The target is FecR, the iron(III) dicitrate transmembrane sensor protein of Pseudomonadota.

Target sequence: MLTFHDAPLSEVVETLARYRSGVLRCDPAVADLRLSGTFPLGDPDAILQVIAQTLPITLRFITRYWVTLVPA

Starting nanobody, numbered sequentially rather than by an antibody scheme: QVQLVESGGGLVQAGGSLRLSCAASGSINSAVFRGWYRQAPGKERELVAAIISRSKLIYADSVKGRFTISRDNAKNTVYLQMNSLKPEDTAVYYCNFIKADPHGNSVSFDDYWGKGTPVTVSS

Computed backbone of the complex, before any changes:
């Protein structure tokens, strides 16, 4: 379980990057968006998809192993 | 407050099929995540399948082609059809829903879990 308490998106991205292969980066323009919640560790990409549905961000795939969170 | 109740688990022979149901006590149409996790003894809980937002589907690689997630909005119910079951699918299966509560530059996620329904696949 990963728990975030009003955490900046940059911190969330850094934490999730530890649990997936490849590169995960956060554009500074969206780094200060905040989230709270508890997520199972089983699939960090599912967590990213949930975040992208709720915050004004888009997942930009430079390759399938390099993902950047950018403004929607 | 949302309560989730799973059903449909049990004992089945390898190669068999089961259909799990997750009934919600309140409206879940606005949920951003509707999914199934499983946990075998001594292992971490893992994502099996999910519907993200209205229609984006995610499956664990180990179940792709064998499991299908679906929902019935009129019944506030999510289903997991499990075909071609293997002994390694033996676990307690949990229903999980996540609602989002956005507030300006922030969002809070509220997660809801069922109590689980055990599935045993015998060889």

All structures and effects on binding described here are computed predictions, not measurements.

## Candidate 1: position 29

The first candidate changes nanobody Asn29 to Ser, at a CDR1 position with no lasting contact with FecR. The predicted effect is neutral, so the starting design remains the current lead. Serine makes no contact either, which probably explains why the exchange matters so little.

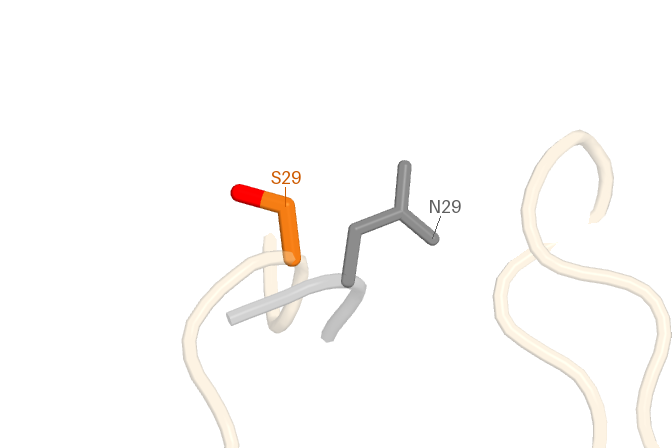
Asn29 to Ser, with no FecR residue near enough to draw; close-ups show the old side chain in gray, the new in orange and target residues in blue. Throughout, dashed lines are the polar contacts of just the one model drawn; a bond that most other predictions lack is treated as absent in the text.

## Candidate 2: position 53

In CDR2, Ser53 rests against Gln53 of the FecR helix and is mutated to Gly. The predicted effect is positive, and this candidate becomes the current lead. Glycine only grazes the glutamine, but the neighboring nanobody residue Ile52 now reaches it. Removing the side chain may let the loop settle closer to the helix.

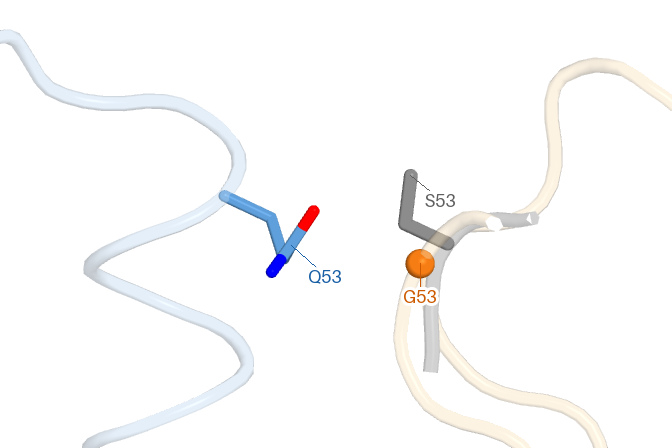
Ser53 to Gly beside FecR Gln53.

## Candidate 3: position 52

Ile52 to Thr alters the CDR2 residue lying along FecR's helical Ala46, Gln49, Val50 and Gln53. Here the predicted effect is strongly negative, and the mutation is dropped. The nanobody can no longer be placed reliably on the target. Threonine is branched like isoleucine but smaller and polar, so it probably covers this partly hydrophobic surface poorly.

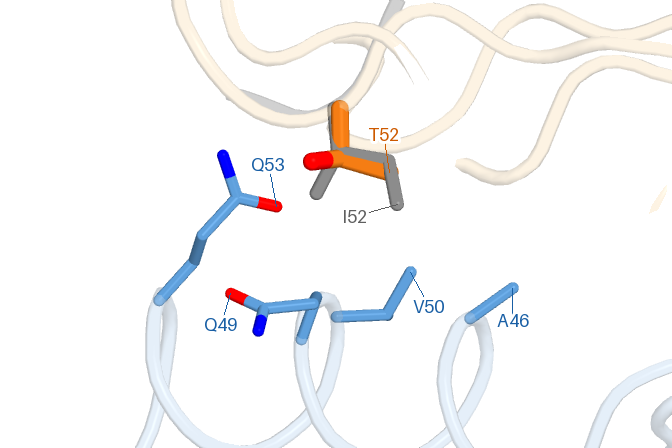
Ile52 to Thr with FecR Ala46, Gln49, Val50 and Gln53.

## Candidate 4: position 105

Asn105 in CDR3 touches FecR Leu33 and forms a main-chain hydrogen bond with FecR Arg34. Changing Asn105 to Asp has a neutral predicted effect, and the lead stands. Aspartate keeps both interactions, as might be expected when the shape is similar and the hydrogen bond belongs to the backbone.

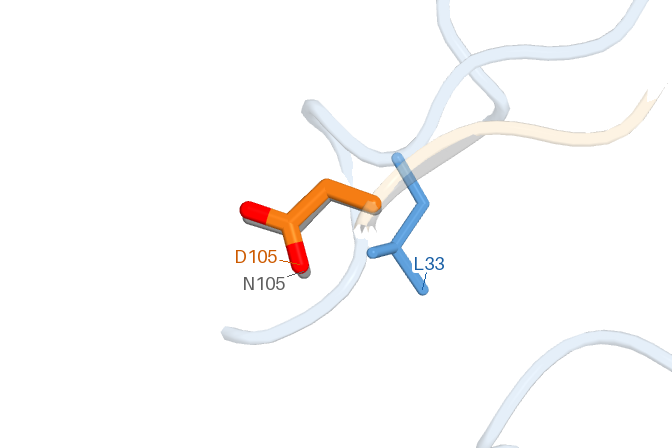
Asn105 to Asp next to FecR Leu33.

## Candidate 5: positions 52, 106 and 111

This candidate combines Ile52 to Phe, Ser106 to Asp and Asp111 to Ser. In the lead, Ile52 lies on the FecR helix, while in CDR3 Ser106 meets FecR Arg34 and Asp111 brushes FecR Met1 and Thr38. The predicted effect is sharply negative, and none is kept. No dependable binding arrangement emerges. An aromatic ring may fit badly where isoleucine sat, but the mutations cannot be judged separately.

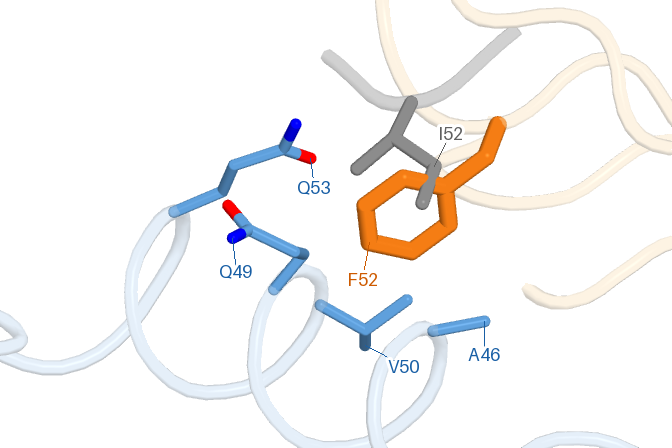
Ile52 to Phe with FecR Ala46, Gln49, Val50 and Gln53.

## Candidate 6: position 109

Phe109 to Leu replaces a CDR3 ring lodged between FecR's strand residue Phe39 and helix residues Val50 and Thr54, with its backbone bonded to FecR Ser36. The predicted effect is negligible, so phenylalanine stays. Leucine keeps the hydrogen bond and trades FecR Val50 for Leu35, while nanobody Val107 gains contact with FecR Thr54. The site appears to need hydrophobic bulk more than aromaticity.

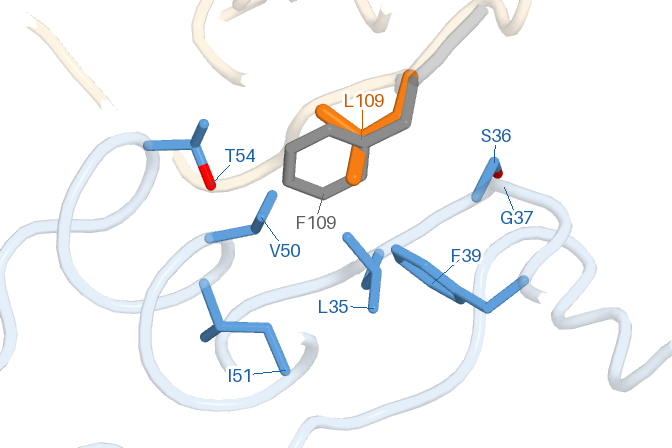
Phe109 to Leu among FecR Leu35, Ser36, Phe39, Val50 and Thr54.

## Candidate 7: position 111

Asp111, only lightly in contact with FecR Met1 and Thr38, is mutated to Gln. The predicted effect is negative, and aspartate is retained. Yet glutamine lies against FecR Thr38 and hydrogen bonds to its backbone. The contacts do not explain the result, a reminder that an extra hydrogen bond need not improve a design.

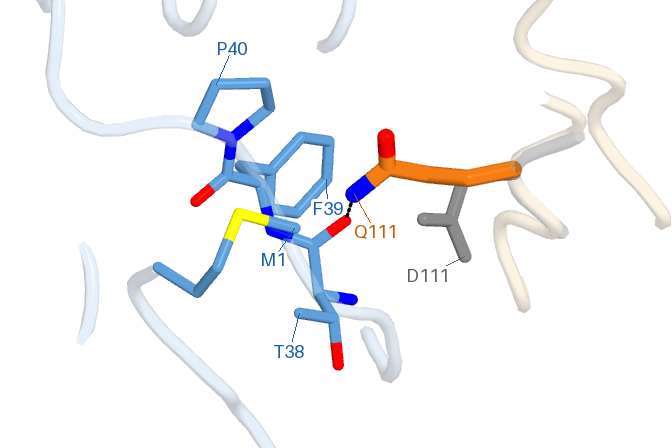
Asp111 to Gln near FecR Met1, Thr38, Phe39 and Pro40.

## Candidate 8: position 107

Val107 to His changes a CDR3 residue whose backbone pairs with FecR Arg34 and Ser36 and whose side chain meets FecR Leu35 and Leu55. With a negative predicted effect, this candidate is set aside. Histidine preserves the pairing but exchanges FecR Leu35 for Thr54. Nearby, nanobody Ser106 gains a hydrogen bond to FecR Asp6, and Phe109 reaches FecR Leu55. Despite these additions, a polar ring probably suits the space between the leucines less well than a compact, strand-favoring valine.

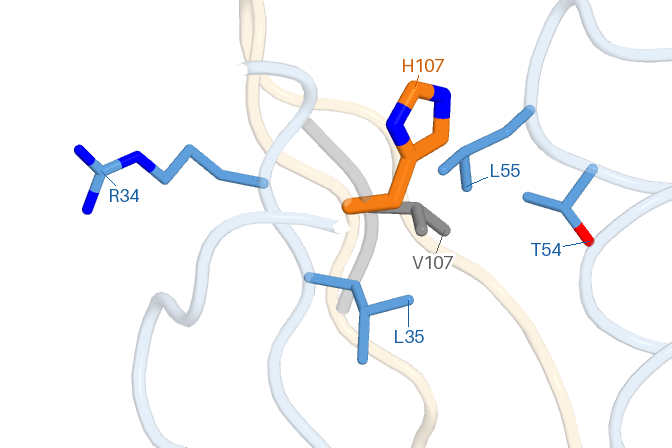
Val107 to His with FecR Arg34, Leu35, Thr54 and Leu55.

## Candidate 9: position 106

Nanobody Ser106, which sits against FecR Arg34, becomes Gln. The predicted effect is negative, leaving the lead unchanged. Glutamine touches the same arginine, so the contacts offer no clear cause, although its longer side chain may be harder to accommodate.

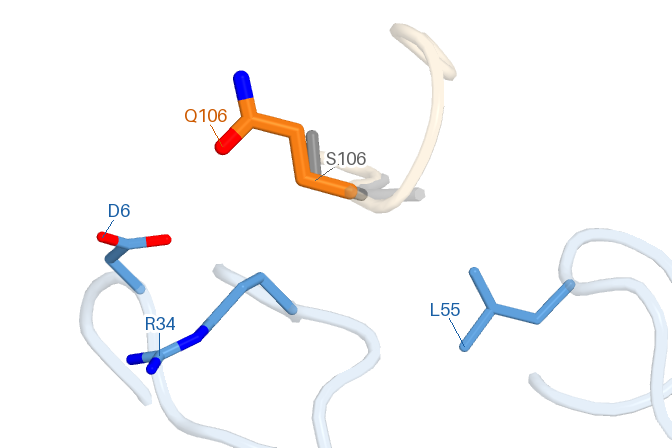
Ser106 to Gln with FecR Asp6, Arg34 and Leu55.

## Candidate 10: position 102

Pro102 to Arg alters a CDR3 position with no persistent target contact. The predicted effect is positive, making this the current lead, with Gly53 carried along. Arginine hydrogen bonds to the backbone of FecR Thr54 and lies against FecR Pro56, although nanobody Ser106 loses contact with FecR Arg34. The gain may come from reaching the end of the helix, from relieving proline's constraint on the loop, or from both.

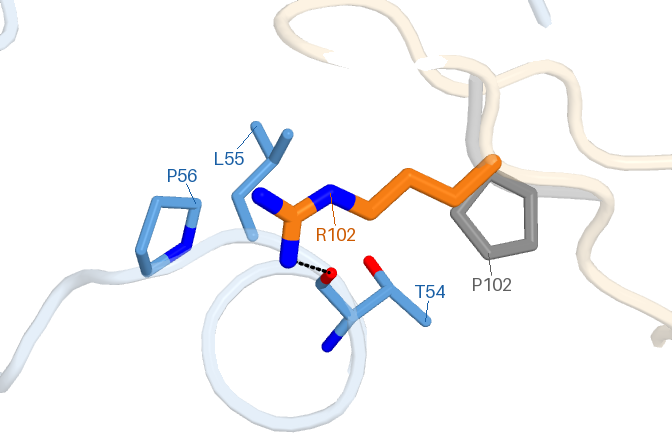
Pro102 to Arg beside FecR Thr54, Leu55 and Pro56.

## Candidate 11: positions 32, 108 and 109

Val32 to Phe, Ser108 to Thr and Phe109 to Leu are made together. Val32 in CDR1 touches FecR Thr54, Ser108 skims FecR Ser36, and Phe109 sits among FecR Leu35, Phe39, Val50 and Thr54. The predicted effect is strongly negative, and the set is discarded. The modelled placement becomes uncertain. Since Leu109 was tolerated in an earlier lead, suspicion falls on the other mutations or the combination, with crowding by Phe32 one possibility.

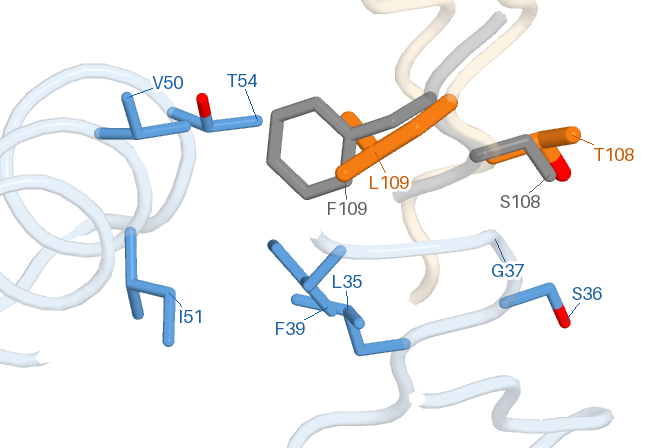
Phe109 to Leu and Ser108 to Thr with FecR Leu35, Ser36, Phe39, Val50 and Thr54.

## Candidate 12: position 109

Phe109 to Asp changes the residue occupying that same hollow between FecR's strand and helix. Its predicted effect is severely negative, so phenylalanine remains. No trustworthy complex is obtained. Leucine served here where aspartate does not, which suggests a high cost for burying a short, charged side chain among nonpolar groups.

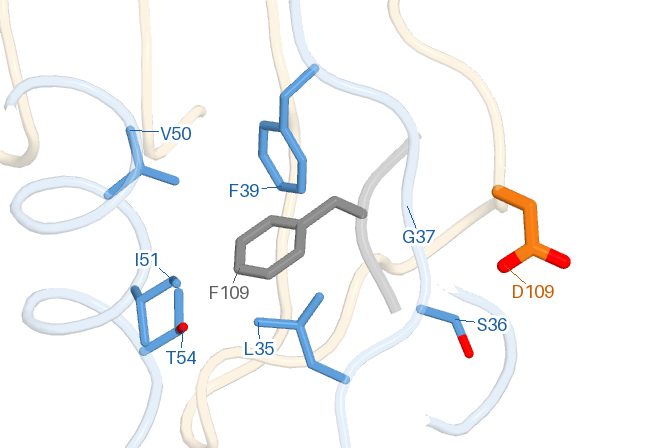
Phe109 to Asp, overlaid on the lead's pose, with FecR Leu35, Phe39, Val50 and Thr54.

## Candidate 13: position 33

In CDR1, Phe33 leans on FecR Val50 and is mutated to Val. The predicted effect is negative, and the lead is kept. Valine still reaches Val50, but other nanobody contacts shift: Leu47 moves from FecR Asp43 to Leu41, Ile98 moves from FecR Phe39 to Pro40, and Ile52 loses FecR Gln53. The large ring seems to hold the surrounding interface in position.

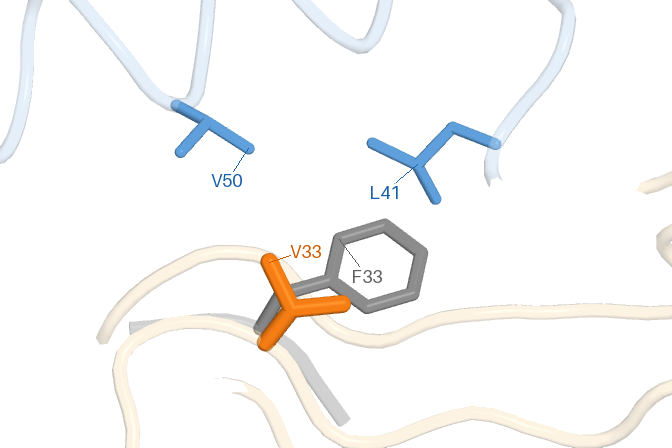
Phe33 to Val with FecR Leu41 and Val50.

## Candidate 14: positions 33, 58 and 105

Here Phe33 to Val is joined by Ile58 to Lys and Asn105 to Met. The original residues touch FecR Val50, Ala46 and Leu33, respectively. Together their predicted effect is negative, and none is carried forward.

Lys58 in CDR2 forms a salt bridge with FecR Asp43, and Met105 retains asparagine's contacts. Val33 and framework Tyr37 now engage FecR Leu41, while the shifts seen with Val33 alone recur. That mutation could account for the loss, leaving the value of the salt bridge unresolved.

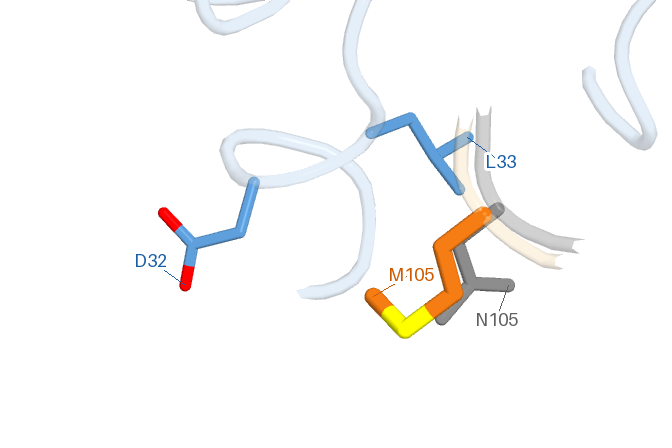
Asn105 to Met near FecR Asp32 and Leu33.

## Candidate 15: positions 52, 105 and 111

This candidate carries Ile52 to Thr, Asn105 to Arg and Asp111 to Lys. The original residues meet, in order, the FecR helix, FecR Leu33 and Arg34, and the fringes of FecR Met1 and Thr38. The predicted effect is very negative, and the lead holds. The nanobody has no well-defined position. Thr52 alone did the same, so little can be concluded about the added positive charges.

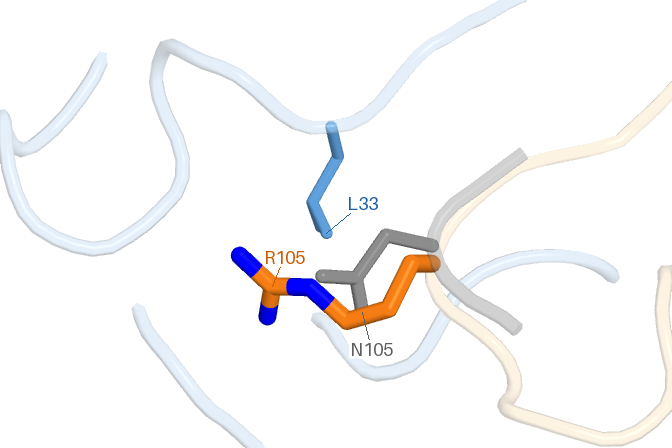
Asn105 to Arg next to FecR Leu33.

## Candidate 16: position 102

Arg102 to His replaces the residue that bonds to the backbone of FecR Thr54 and contacts Pro56. The predicted effect is essentially nil, and arginine stays. Histidine rests on FecR Thr54 without the hydrogen bond, while nanobody Val32 and Ala100 lose that threonine and Asn105 loses FecR Leu33. Arginine's particular hydrogen bond therefore seems dispensable.

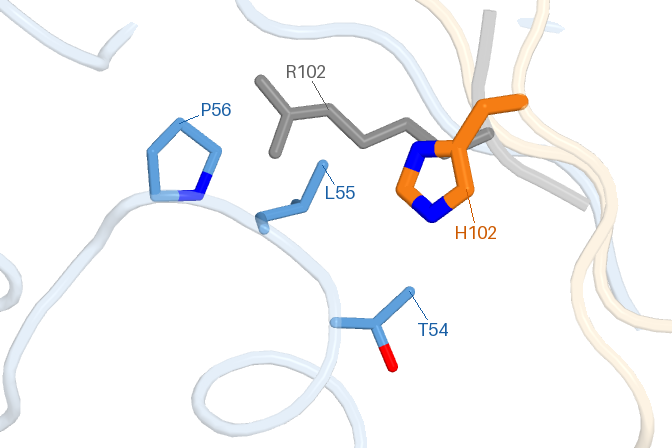
Arg102 to His beside FecR Thr54, Leu55 and Pro56.

## Candidate 17: positions 55, 58 and 108

Ser55 to Asp, Ile58 to Arg and Ser108 to Asp are introduced together. Ser55 in CDR2 has no regular target contact, Ile58 touches FecR Ala46, and Ser108 grazes FecR Ser36. The predicted effect is positive, and all three enter the current lead.

Arg58 keeps contact with FecR Ala46 and adds a salt bridge to FecR Asp43, just before the helix. Neither new aspartate gains a contact. The salt bridge is a plausible contributor, but no candidate isolates it, so the credit belongs to the set.

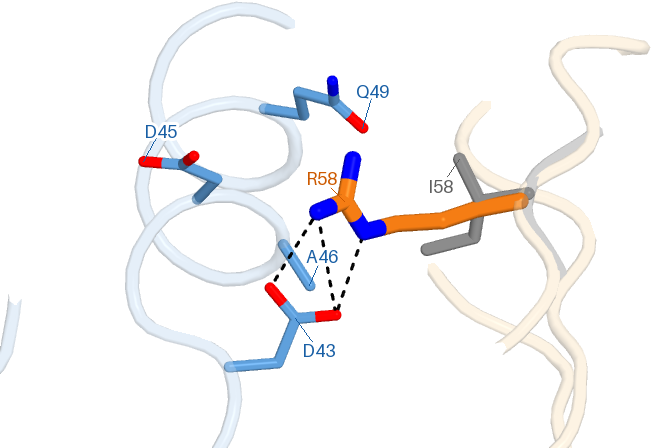
Ile58 to Arg with FecR Asp43, Asp45, Ala46 and Gln49.

## Candidate 18: position 33

Phe33 to Val is now made in the lead containing Arg58, where the ring still lies on FecR Val50. The predicted effect is strongly negative, and phenylalanine is retained. Valine touches FecR Leu41 and Val50, and nanobody Tyr37 bonds to the Leu41 backbone. Once more, nanobody Leu47, Ile52 and Ile98 lose FecR Asp43, Gln53 and Phe39, respectively. The repeated pattern supports a need for bulk at position 33.

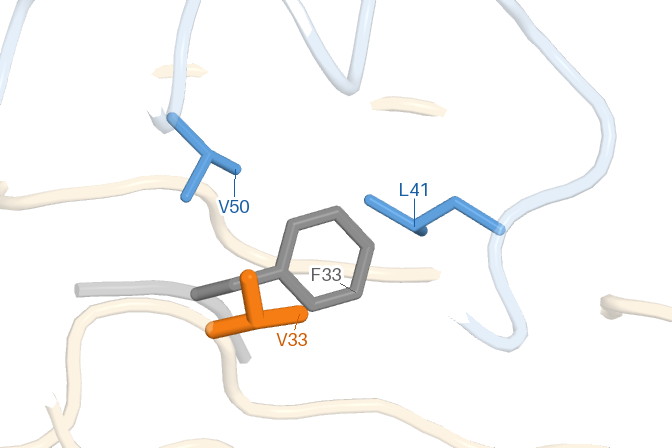
Phe33 to Val with FecR Leu41 and Val50.

## Candidate 19: position 54

Arg54 to Asp reverses the charge of a CDR2 residue in marginal contact with FecR Gln53. The predicted effect is neutral, and the lead is unchanged. Aspartate makes no lasting contact, suggesting that this position is peripheral.

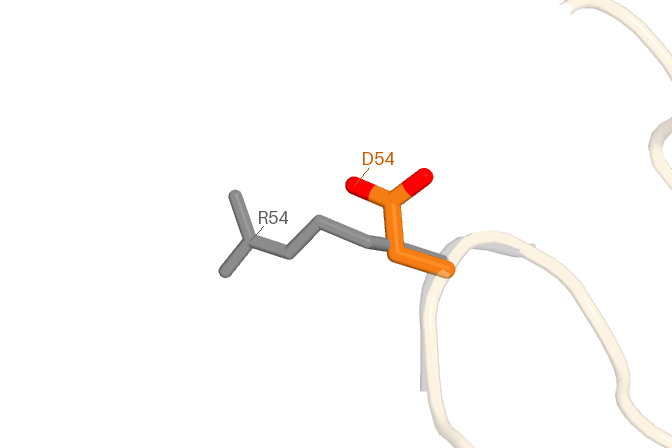
Arg54 to Asp, with no FecR residue near enough to draw.

## What FecR asks of a binder

The best design is candidate 17, which carries Ser53 to Gly, Ser55 to Asp, Ile58 to Arg, Pro102 to Arg and Ser108 to Asp. Its interface is modelled with confidence, and its predicted effect on binding relative to the start is strongly positive.

Final sequence: QVQLVESGGGLVQAGGSLRLSCAASGSINSAVFRGWYRQAPGKERELVAAIIGRDKLRYADSVKGRFTISRDNAKNTVYLQMNSLKPEDTAVYYCNFIKADRHGNSVDFDDYWGKGTPVTVSS

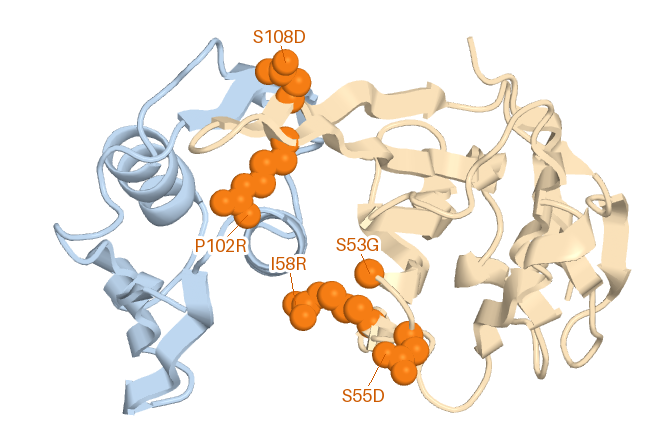
The final complex, with FecR in pale blue, the nanobody in pale orange and side chains that differ from the start as orange spheres.

The predictions favor a CDR3 whose backbone at positions 105, 107 and 109 pairs with FecR Arg34 and Ser36. The side chains between strand and helix should be hydrophobic: valine at 107, and phenylalanine or leucine at 109. Along the helix, the favored residues are a bulky phenylalanine at 33, isoleucine at 52 and glycine at 53.

At the edges, arginine or histidine at 102 can reach the end of the helix. Arginine at 58 complements FecR Asp43, though it is favored only as part of a set with Asp55 and Asp108. Nanobody positions 29, 54 and 105 tolerate the single mutations tried.

The predictions argue against polar or charged replacements at 52, 107 and 109, against shrinking Phe33, and against glutamine at 106 or 111. They favor keeping the hydrophobic core intact, since new hydrogen bonds elsewhere do not make up for disturbing it.